A nanobody interface with a bacterial high potential iron-sulfur protein

The target is a bacterial protein containing a high potential iron-sulfur protein family profile domain, and the sequence may represent one domain of it: MAQSTTELKKRAEEVDLSAESTNDDICGNCKYYQEMTDGIGYCAHRQVDMVVGEPWWCKLWEPDKETEAARKKG

The starting binder is a nanobody of 121 residues: QVQLQESGGGLVQAGGSLRLSCAASGRTFSIDYYGWFRQAPGTEREFVAAIRTSNGSTYYADSVKGRFTISIDKAKNTVYLQMNSLKPEDTAVYYCAAIDIDSGGIIFDYWGQGTQVTVSS

Backbone model:
């Protein structure tokens, strides 16, 4: 049994980390996302601090610079 | 089920080299990637390098490309980070991580306790 998984599950629950987003806000366009490979990256938010899927989402999402700029023009 | 132990950190002068090691034990057969991350005081932890276990593909943060090399010795279950041309900005605690992605796409992270690297000018 992976006990480190228990800690990660607690953090995931606290921030409503989800493998699917209901809109265009995803980890991949979040300011805290650091791309590692295609499809996965590291979320540097202190309350998350784990590897996540690019299409995932959590309630702490904030737009990265590119997304913020694009949405201001629209 | 995966335990990681880093070693090889220390004090080194700018321009120098250092090699970090990460010994992995436990159920290592399921690990898809090993990675190195680092964190300096007052900053967010940042990705440094990763290696895919299935085919040996490597990935690097822009800040370390050309200076750092990740590698793995599968016989010893040991991951290395060769750090060359070190700069004071490389000063940080370096963490080894193992990433297991299951068939449902769920990601499990295993982290070491970290090793300090200090680069003096």
């Amino acid at each position: 049994m992976a006990q480190s998984t228990t800690e990660l599950k607690k953090r995931a629950e606290e921030v409503d980390l989800s493998a699917e987003s209901t809109n265009d806000d995803i980890c991949g366009n979040c300011k805290y996302y650091q791309e590692m490979t295609d499809g996965i990256g590291y979320c540097a938010h202190r309350q998350v601090d784990m590897v996540v899927g690019e299409p995932w989402w959590c309630k702490l999402w904030e737009p990265d610079k590119e997304t913020e700029a694009a949405r201001k023009k629209g | 089920q995966v335990q990681l132990q880093e070693s090889g950190g220390g004090l080194v002068q700018a321009g120098g080299s250092l090699r970090l090691s990460c010994a992995a034990s436990g159920r290592t057969f399921s690990i898809d990637y090993y990675g190195w991350f680092r964190q300096a005081p007052g900053t967010e932890r940042e990705f440094v390098a990763a290696i895919r276990t299935s085919n040996g593909s490597t990935y690097y943060a822009d800040s370390v490309k050309g200076r750092f090399t990740i590698s793995i010795d599968k016989a010893k279950n040991t991951v290395y980070l060769q750090m060359n041309s070190l700069k004071p900005e490389d000063t940080a605690v370096y963490y080894c991580a193992a990433i297991d992605i299951d068939s449902g796409g769920i990601i499990f992270d295993y982290w070491g306790q970290g090793t300090q690297v200090t680069v003096s000018s």

The site centers on two stretches of target strand, Gln34 to Thr37 and Asp49 to Gly53, together with Ile40 and Tyr42. The binder's framework meets it through Phe37, Arg45 and Phe47, while CDR3 lies across target Val51 and reaches Trp56. Numbering is sequential along each chain and follows no antibody scheme. All structures and binding outcomes here are predictions, with no affinity measurements behind them. Each design changes the best binder so far, called the baseline, and is compared with it.

1. Tyr33Leu/Asp109Asn is predicted to be favorable for binding. In CDR3, Asn109 keeps the aspartate's hydrogen bond to the backbone of target Val51 and adds contact with target Leu8. In CDR1, Leu33 only grazes target Thr37 and Ile40, against which the tyrosine rested. A neutral amide may suit the nonpolar surroundings of position 109, but neither change is isolated. This design becomes the baseline.

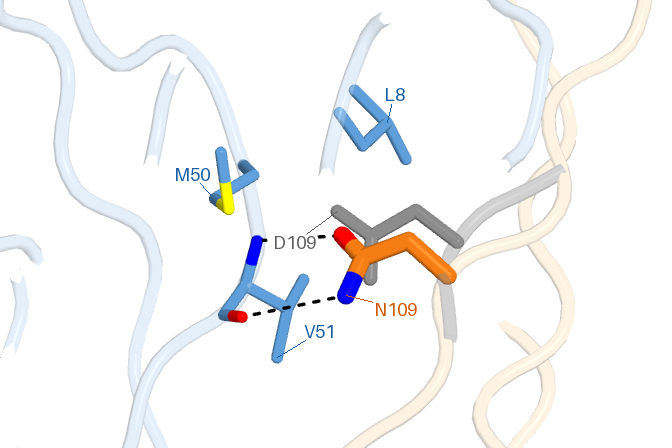
Asp109Asn, with the old side chain in gray, the new one in orange and target Leu8, Met50 and Val51 in blue. Dashes in these pictures mark polar contacts in a single prediction; only those that persist from model to model count as bonds in the text.

2. With Ile107Leu/Asn109His present, the binder's hold is expected to loosen greatly. Leu107, in CDR3, retains target Val51 and Val52 but loses Ile40 and Trp56. His109 gives up the hydrogen bond to target Val51, and the binder shifts position. Either loss could contribute.

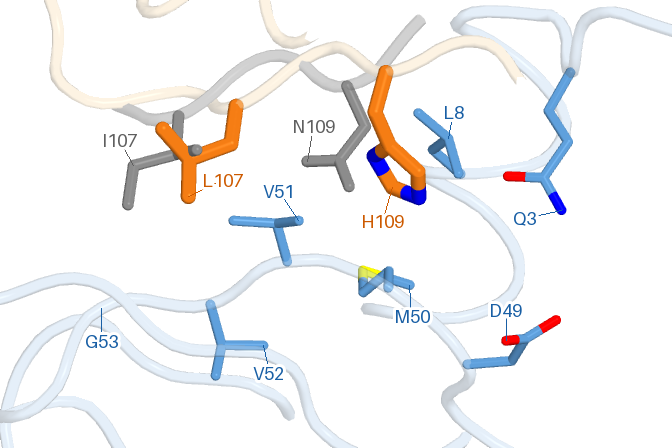
Ile107Leu/Asn109His beside target Leu8, Met50, Val51 and Val52.

3. Once Ala50Phe is made, the modelled interaction is undermined. In CDR2, the alanine only brushes target Met36, whereas the ring presses against Met36 and Thr37. Binder Arg45 loses its hydrogen bond to target Tyr42, so the added bulk may disturb the surrounding fit.

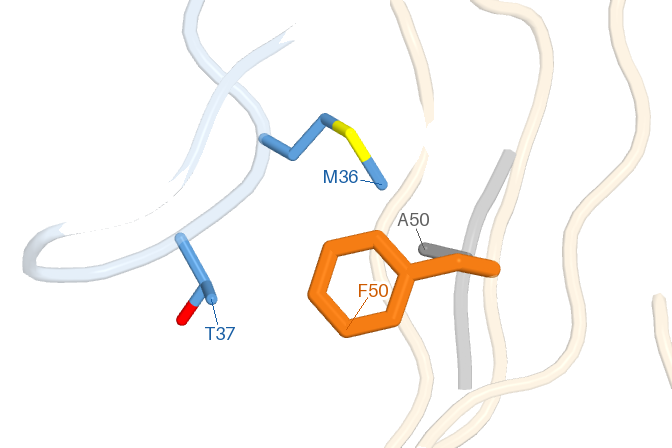
Ala50Phe beside target Met36 and Thr37.

4. Per the model, Tyr59Ala/Tyr110Gly impairs recognition of the target. Ala59, in CDR2, forfeits the ring's contact with target Thr37, and Gly110, in CDR3, loses a faint contact with target Thr5. Lost surface or a more flexible loop could be responsible.

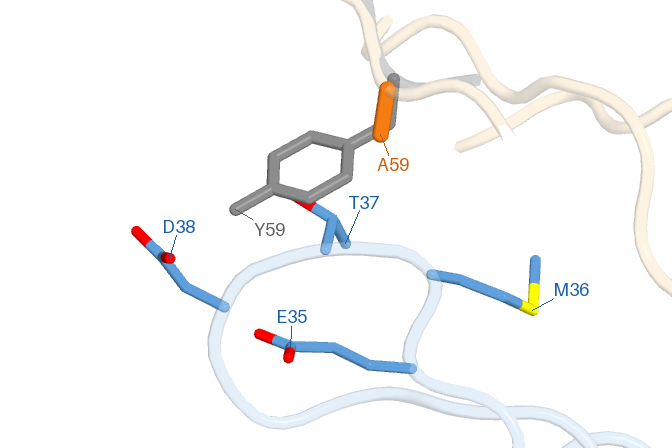
Tyr59Ala beside target Glu35, Met36, Thr37 and Asp38.

5. Asn109His alone is computed to be unfavorable for binding. Histidine stays against target Leu8 and Met50 but loses Val51 and its backbone hydrogen bond, probably because the ring cannot reproduce the amide's geometry. The penalty is smaller than in design 2, suggesting that Ile107Leu adds a cost there.

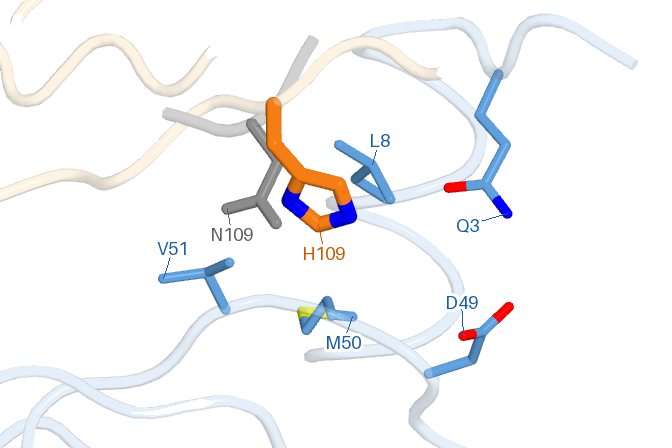
Asn109His beside target Leu8, Met50 and Val51.

6. With Leu33Met/Arg52Tyr present, the predicted grip stays about the same. Met33 reaches target Met36 and Ile40, and Tyr52, in CDR2, rests against target Thr37, which the arginine only skimmed. The fuller contact brings no net gain, and design 1 remains the baseline.

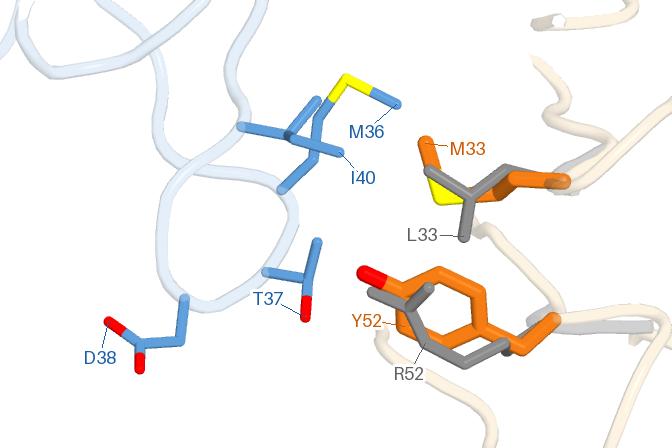
Leu33Met/Arg52Tyr beside target Met36, Thr37, Asp38 and Ile40.

7. Once Tyr110Leu is made, the computed interaction is preserved at about the baseline level. Leucine exchanges a glancing contact with target Thr5 for contact with Gln3. This edge of the interface apparently needs no aromatic ring, although the change is not kept.

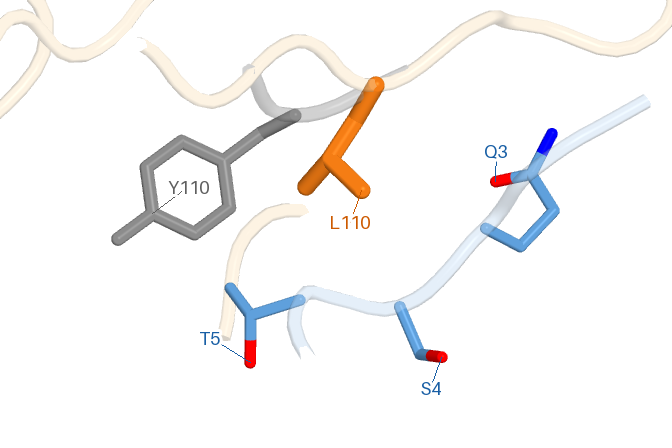
Tyr110Leu beside target Gln3, Ser4 and Thr5.

8. Per the model, Leu33Gly severely impairs recognition. Glycine loses the light contacts with target Thr37 and Ile40, and binder Arg45 no longer hydrogen-bonds to target Tyr42. These losses seem small for so large an effect; the leucine may also support the neighboring binder loops.

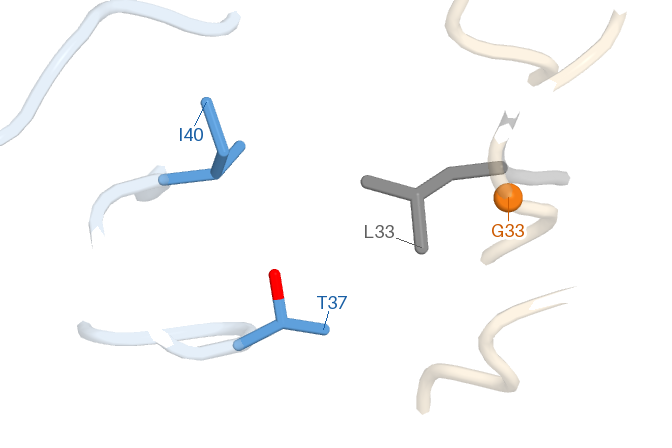
Leu33Gly beside target Thr37 and Ile40.

9. Arg52Val/Ile107Val is predicted to be unfavorable for binding. Val52 in the binder remains as marginal to target Thr37 as the arginine was. The shorter Val107 keeps target Val51 and Trp56 but loses Ile40 and Val52. Poorer filling of this hydrophobic patch is a plausible cause, though the changes are not separated.

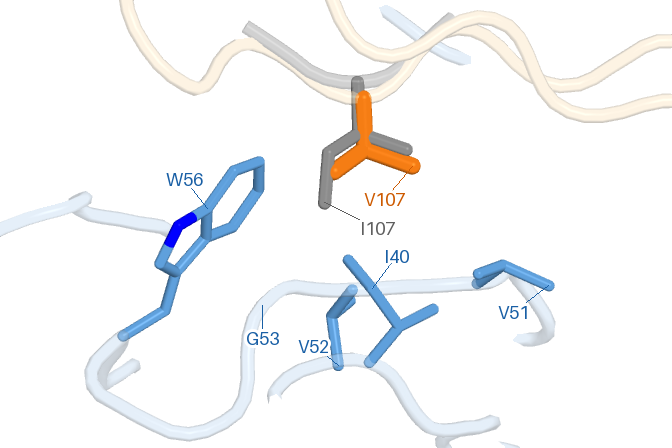
Ile107Val beside target Ile40, Val51, Val52 and Trp56.

10. With Ile106Trp present, the binder's hold is expected to tighten greatly. The isoleucine at this CDR3 position has no lasting contact with the target, whereas tryptophan reaches Leu17, Ala19 and Trp56 in the target's loops. Its broad indole ring probably buries nonpolar surface that was previously unused. This design becomes the baseline.

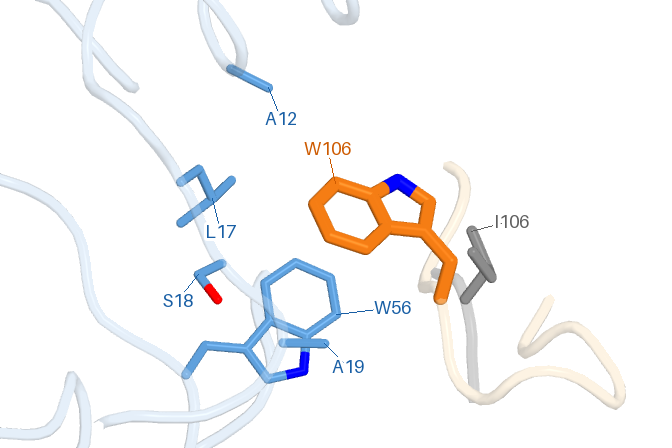
Ile106Trp beside target Leu17, Ser18, Ala19 and Trp56.

11. Once Ile107Tyr is made, the modelled interaction is weakened. Tyrosine adds target Ile40, Val51 and Gly53 to the isoleucine's contacts with Val52 and Trp56. However, binder Trp106 moves from target Ala19 toward Lys9 and Ala12, and binder Ile101 leaves target Ile40. The larger ring appears to gain contact at its neighbors' expense.

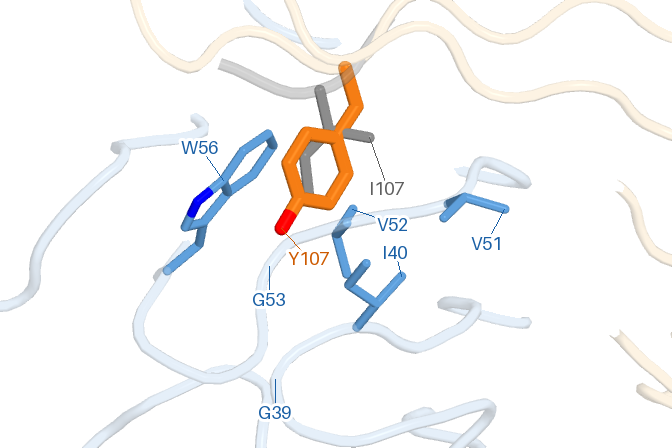
Ile107Tyr beside target Ile40, Val51, Val52, Gly53 and Trp56.

12. Per the model, Tyr59Arg leaves recognition essentially intact. The tyrosine contacts target Met36 and hydrogen-bonds to Thr37; arginine instead forms a salt bridge with target Glu35 and a hydrogen bond to the Met36 backbone. Binder Arg45 loses its backbone hydrogen bond to target Gln34. The exchanges seem to balance, and Tyr59 is retained.

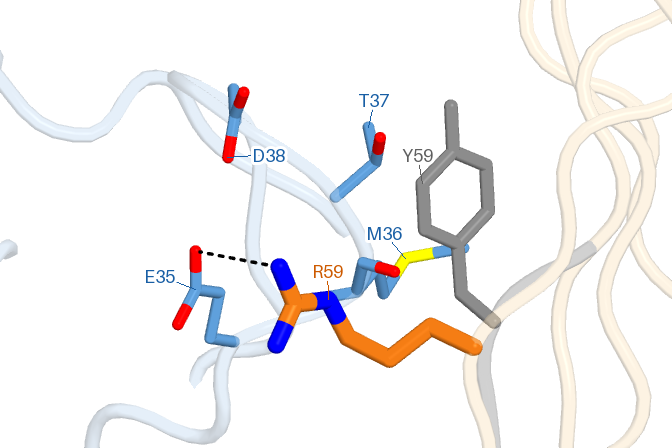
Tyr59Arg beside target Glu35, Met36, Thr37 and Asp38.

13. Ile101Leu/Asn109Val is computed to be highly unfavorable for binding. Leu101, in CDR3, still meets target Ile40. Val109 has no polar side chain to bond with the target's Val51 backbone, and it also loses Leu8 and Met50. Binder Trp106 leaves target Leu17 and Ala19. The result is consistent with a need for the bond at 109, although Leu101 may contribute.

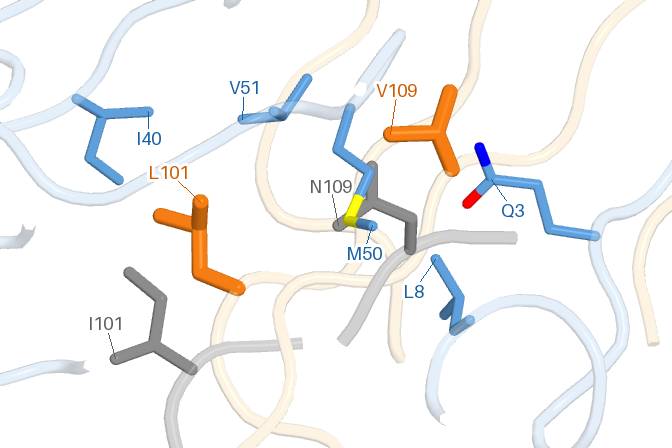
Ile101Leu/Asn109Val beside target Leu8, Ile40, Met50 and Val51.

14. With Phe108His present, the predicted hold tightens. Neither side chain at this CDR3 position touches the target consistently, while binder Ile101 loses target Ile40 and binder Asn109 loses target Leu8. The contacts do not explain the gain. This design becomes the baseline.

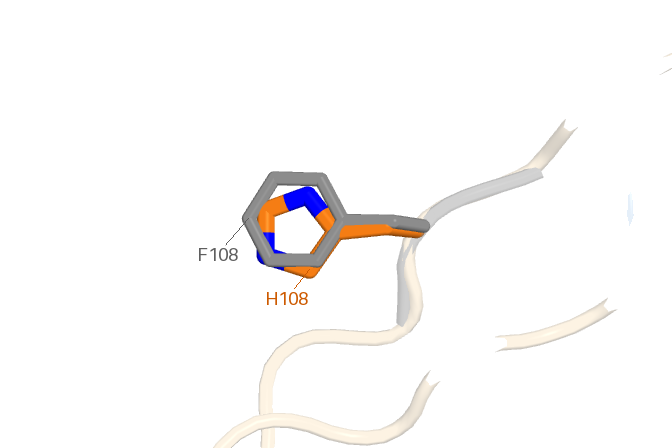
Phe108His, with no target residue close enough to be drawn.

15. Once Gly105Lys is made, the computed interaction is undermined. Like the glycine, this CDR3 lysine only grazes target Trp56, and it also skims Ala19. Binder Trp106 loses target Ala19, and binder Ile107 loses target Val51. Glycine may allow a backbone shape that seats both neighbors.

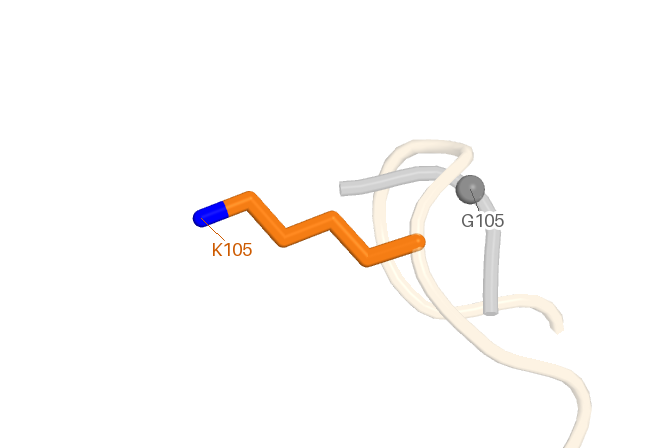
Gly105Lys, with no target residue close enough to be drawn.

16. Per the model, Trp106Phe impairs recognition. Phenylalanine keeps target Trp56 but no longer reaches Leu17 or Ala19. Together with design 10, this suggests that the size of the indole matters, beyond its being hydrophobic or aromatic.

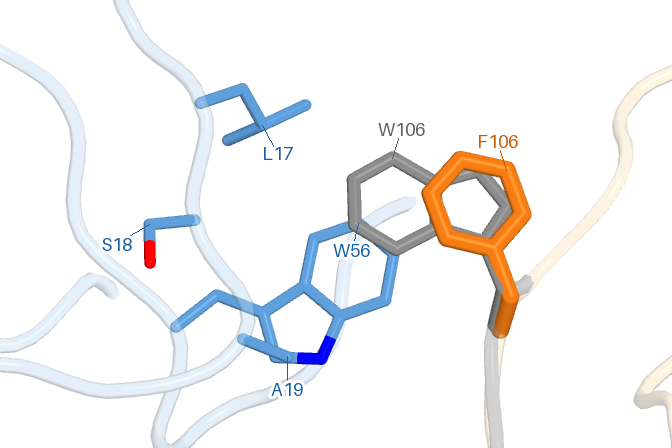
Trp106Phe beside target Leu17, Ser18, Ala19 and Trp56.

17. Leu33Arg/Ile107Thr is predicted to be strongly unfavorable for binding. Arg33 keeps target Ile40 and bonds to the Thr37 backbone, but binder Arg52 and Tyr59 lose their own hydrogen bonds to target Thr37. Thr107 bonds to the target's Val51 backbone while giving up Ile40 and Val52. The new polar contacts apparently fail to repay these losses, and neither change can be singled out.

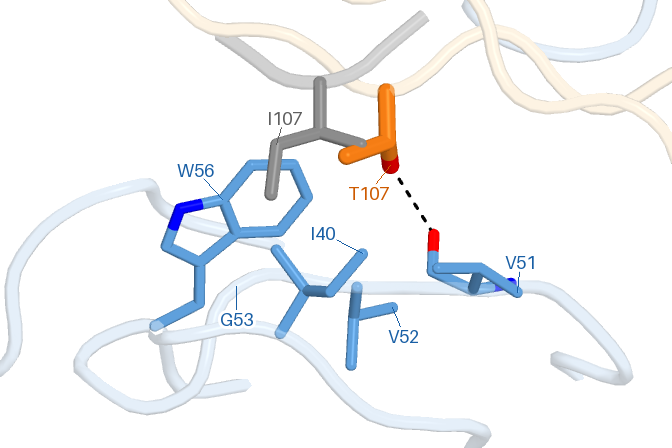
Ile107Thr beside target Ile40, Val51, Val52 and Trp56.

18. With Ala50Trp/Ile107Met present, the binder's hold is expected to loosen. Trp50 covers target Met36 and Thr37 far more than the alanine did and bonds to the Met36 backbone, but binder Arg52 and Tyr59 lose their hydrogen bonds to target Thr37. Met107 exchanges target Val51 for Gly53. Crowding at position 50 would agree with design 3, though the methionine may share the cost.

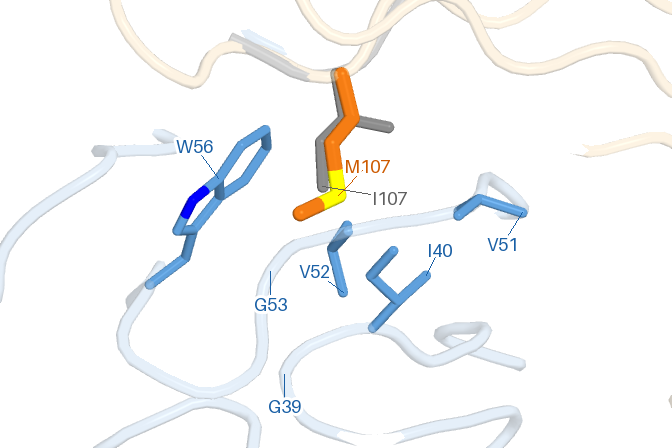
Ile107Met beside target Ile40, Val51, Val52, Gly53 and Trp56.

The best binder overall is design 14, which carries Tyr33Leu/Ile106Trp/Phe108His/Asp109Asn. Its interface is modelled with confidence, and it is predicted to bind far better than the start.

Final sequence: QVQLQESGGGLVQAGGSLRLSCAASGRTFSIDLYGWFRQAPGTEREFVAAIRTSNGSTYYADSVKGRFTISIDKAKNTVYLQMNSLKPEDTAVYYCAAIDIDSGGWIHNYWGQGTQVTVSS

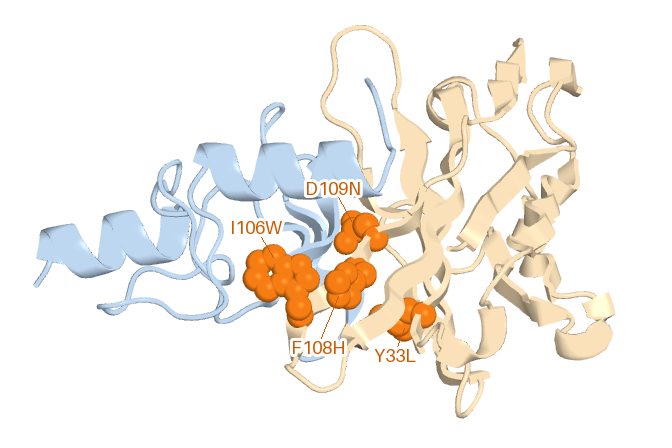
The final complex, with the target in pale blue, the binder in pale orange and side chains that differ from the start as orange spheres.

Against this target, the predictions favor a CDR3 that pairs close hydrophobic fit with a well-placed hydrogen bond. They favor tryptophan at 106 to span target Leu17, Ala19 and Trp56, isoleucine at 107 to fit among target Ile40, Val51, Val52 and Trp56, and asparagine at 109 to bond with the target's Val51 backbone. Glycine is preferred to lysine at 105, and histidine to phenylalanine at 108, the latter for no evident reason. Outside CDR3, they favor a medium-sized nonpolar residue at 33, a small one at 50, and tyrosine or arginine at 59. Framework Phe37, Arg45 and Phe47 provide contacts with target Gln34, Met36, Tyr42 and Asp49, but their importance is untested.

The predictions argue against removing the side chain at 33, adding aromatic bulk at 50, shrinking the ring at 106 or losing the hydrogen bond at 109. Every design that replaces Ile107 also fares worse, although only tyrosine is tested alone. Added contact appears most useful where it reaches unoccupied target surface without displacing existing interactions.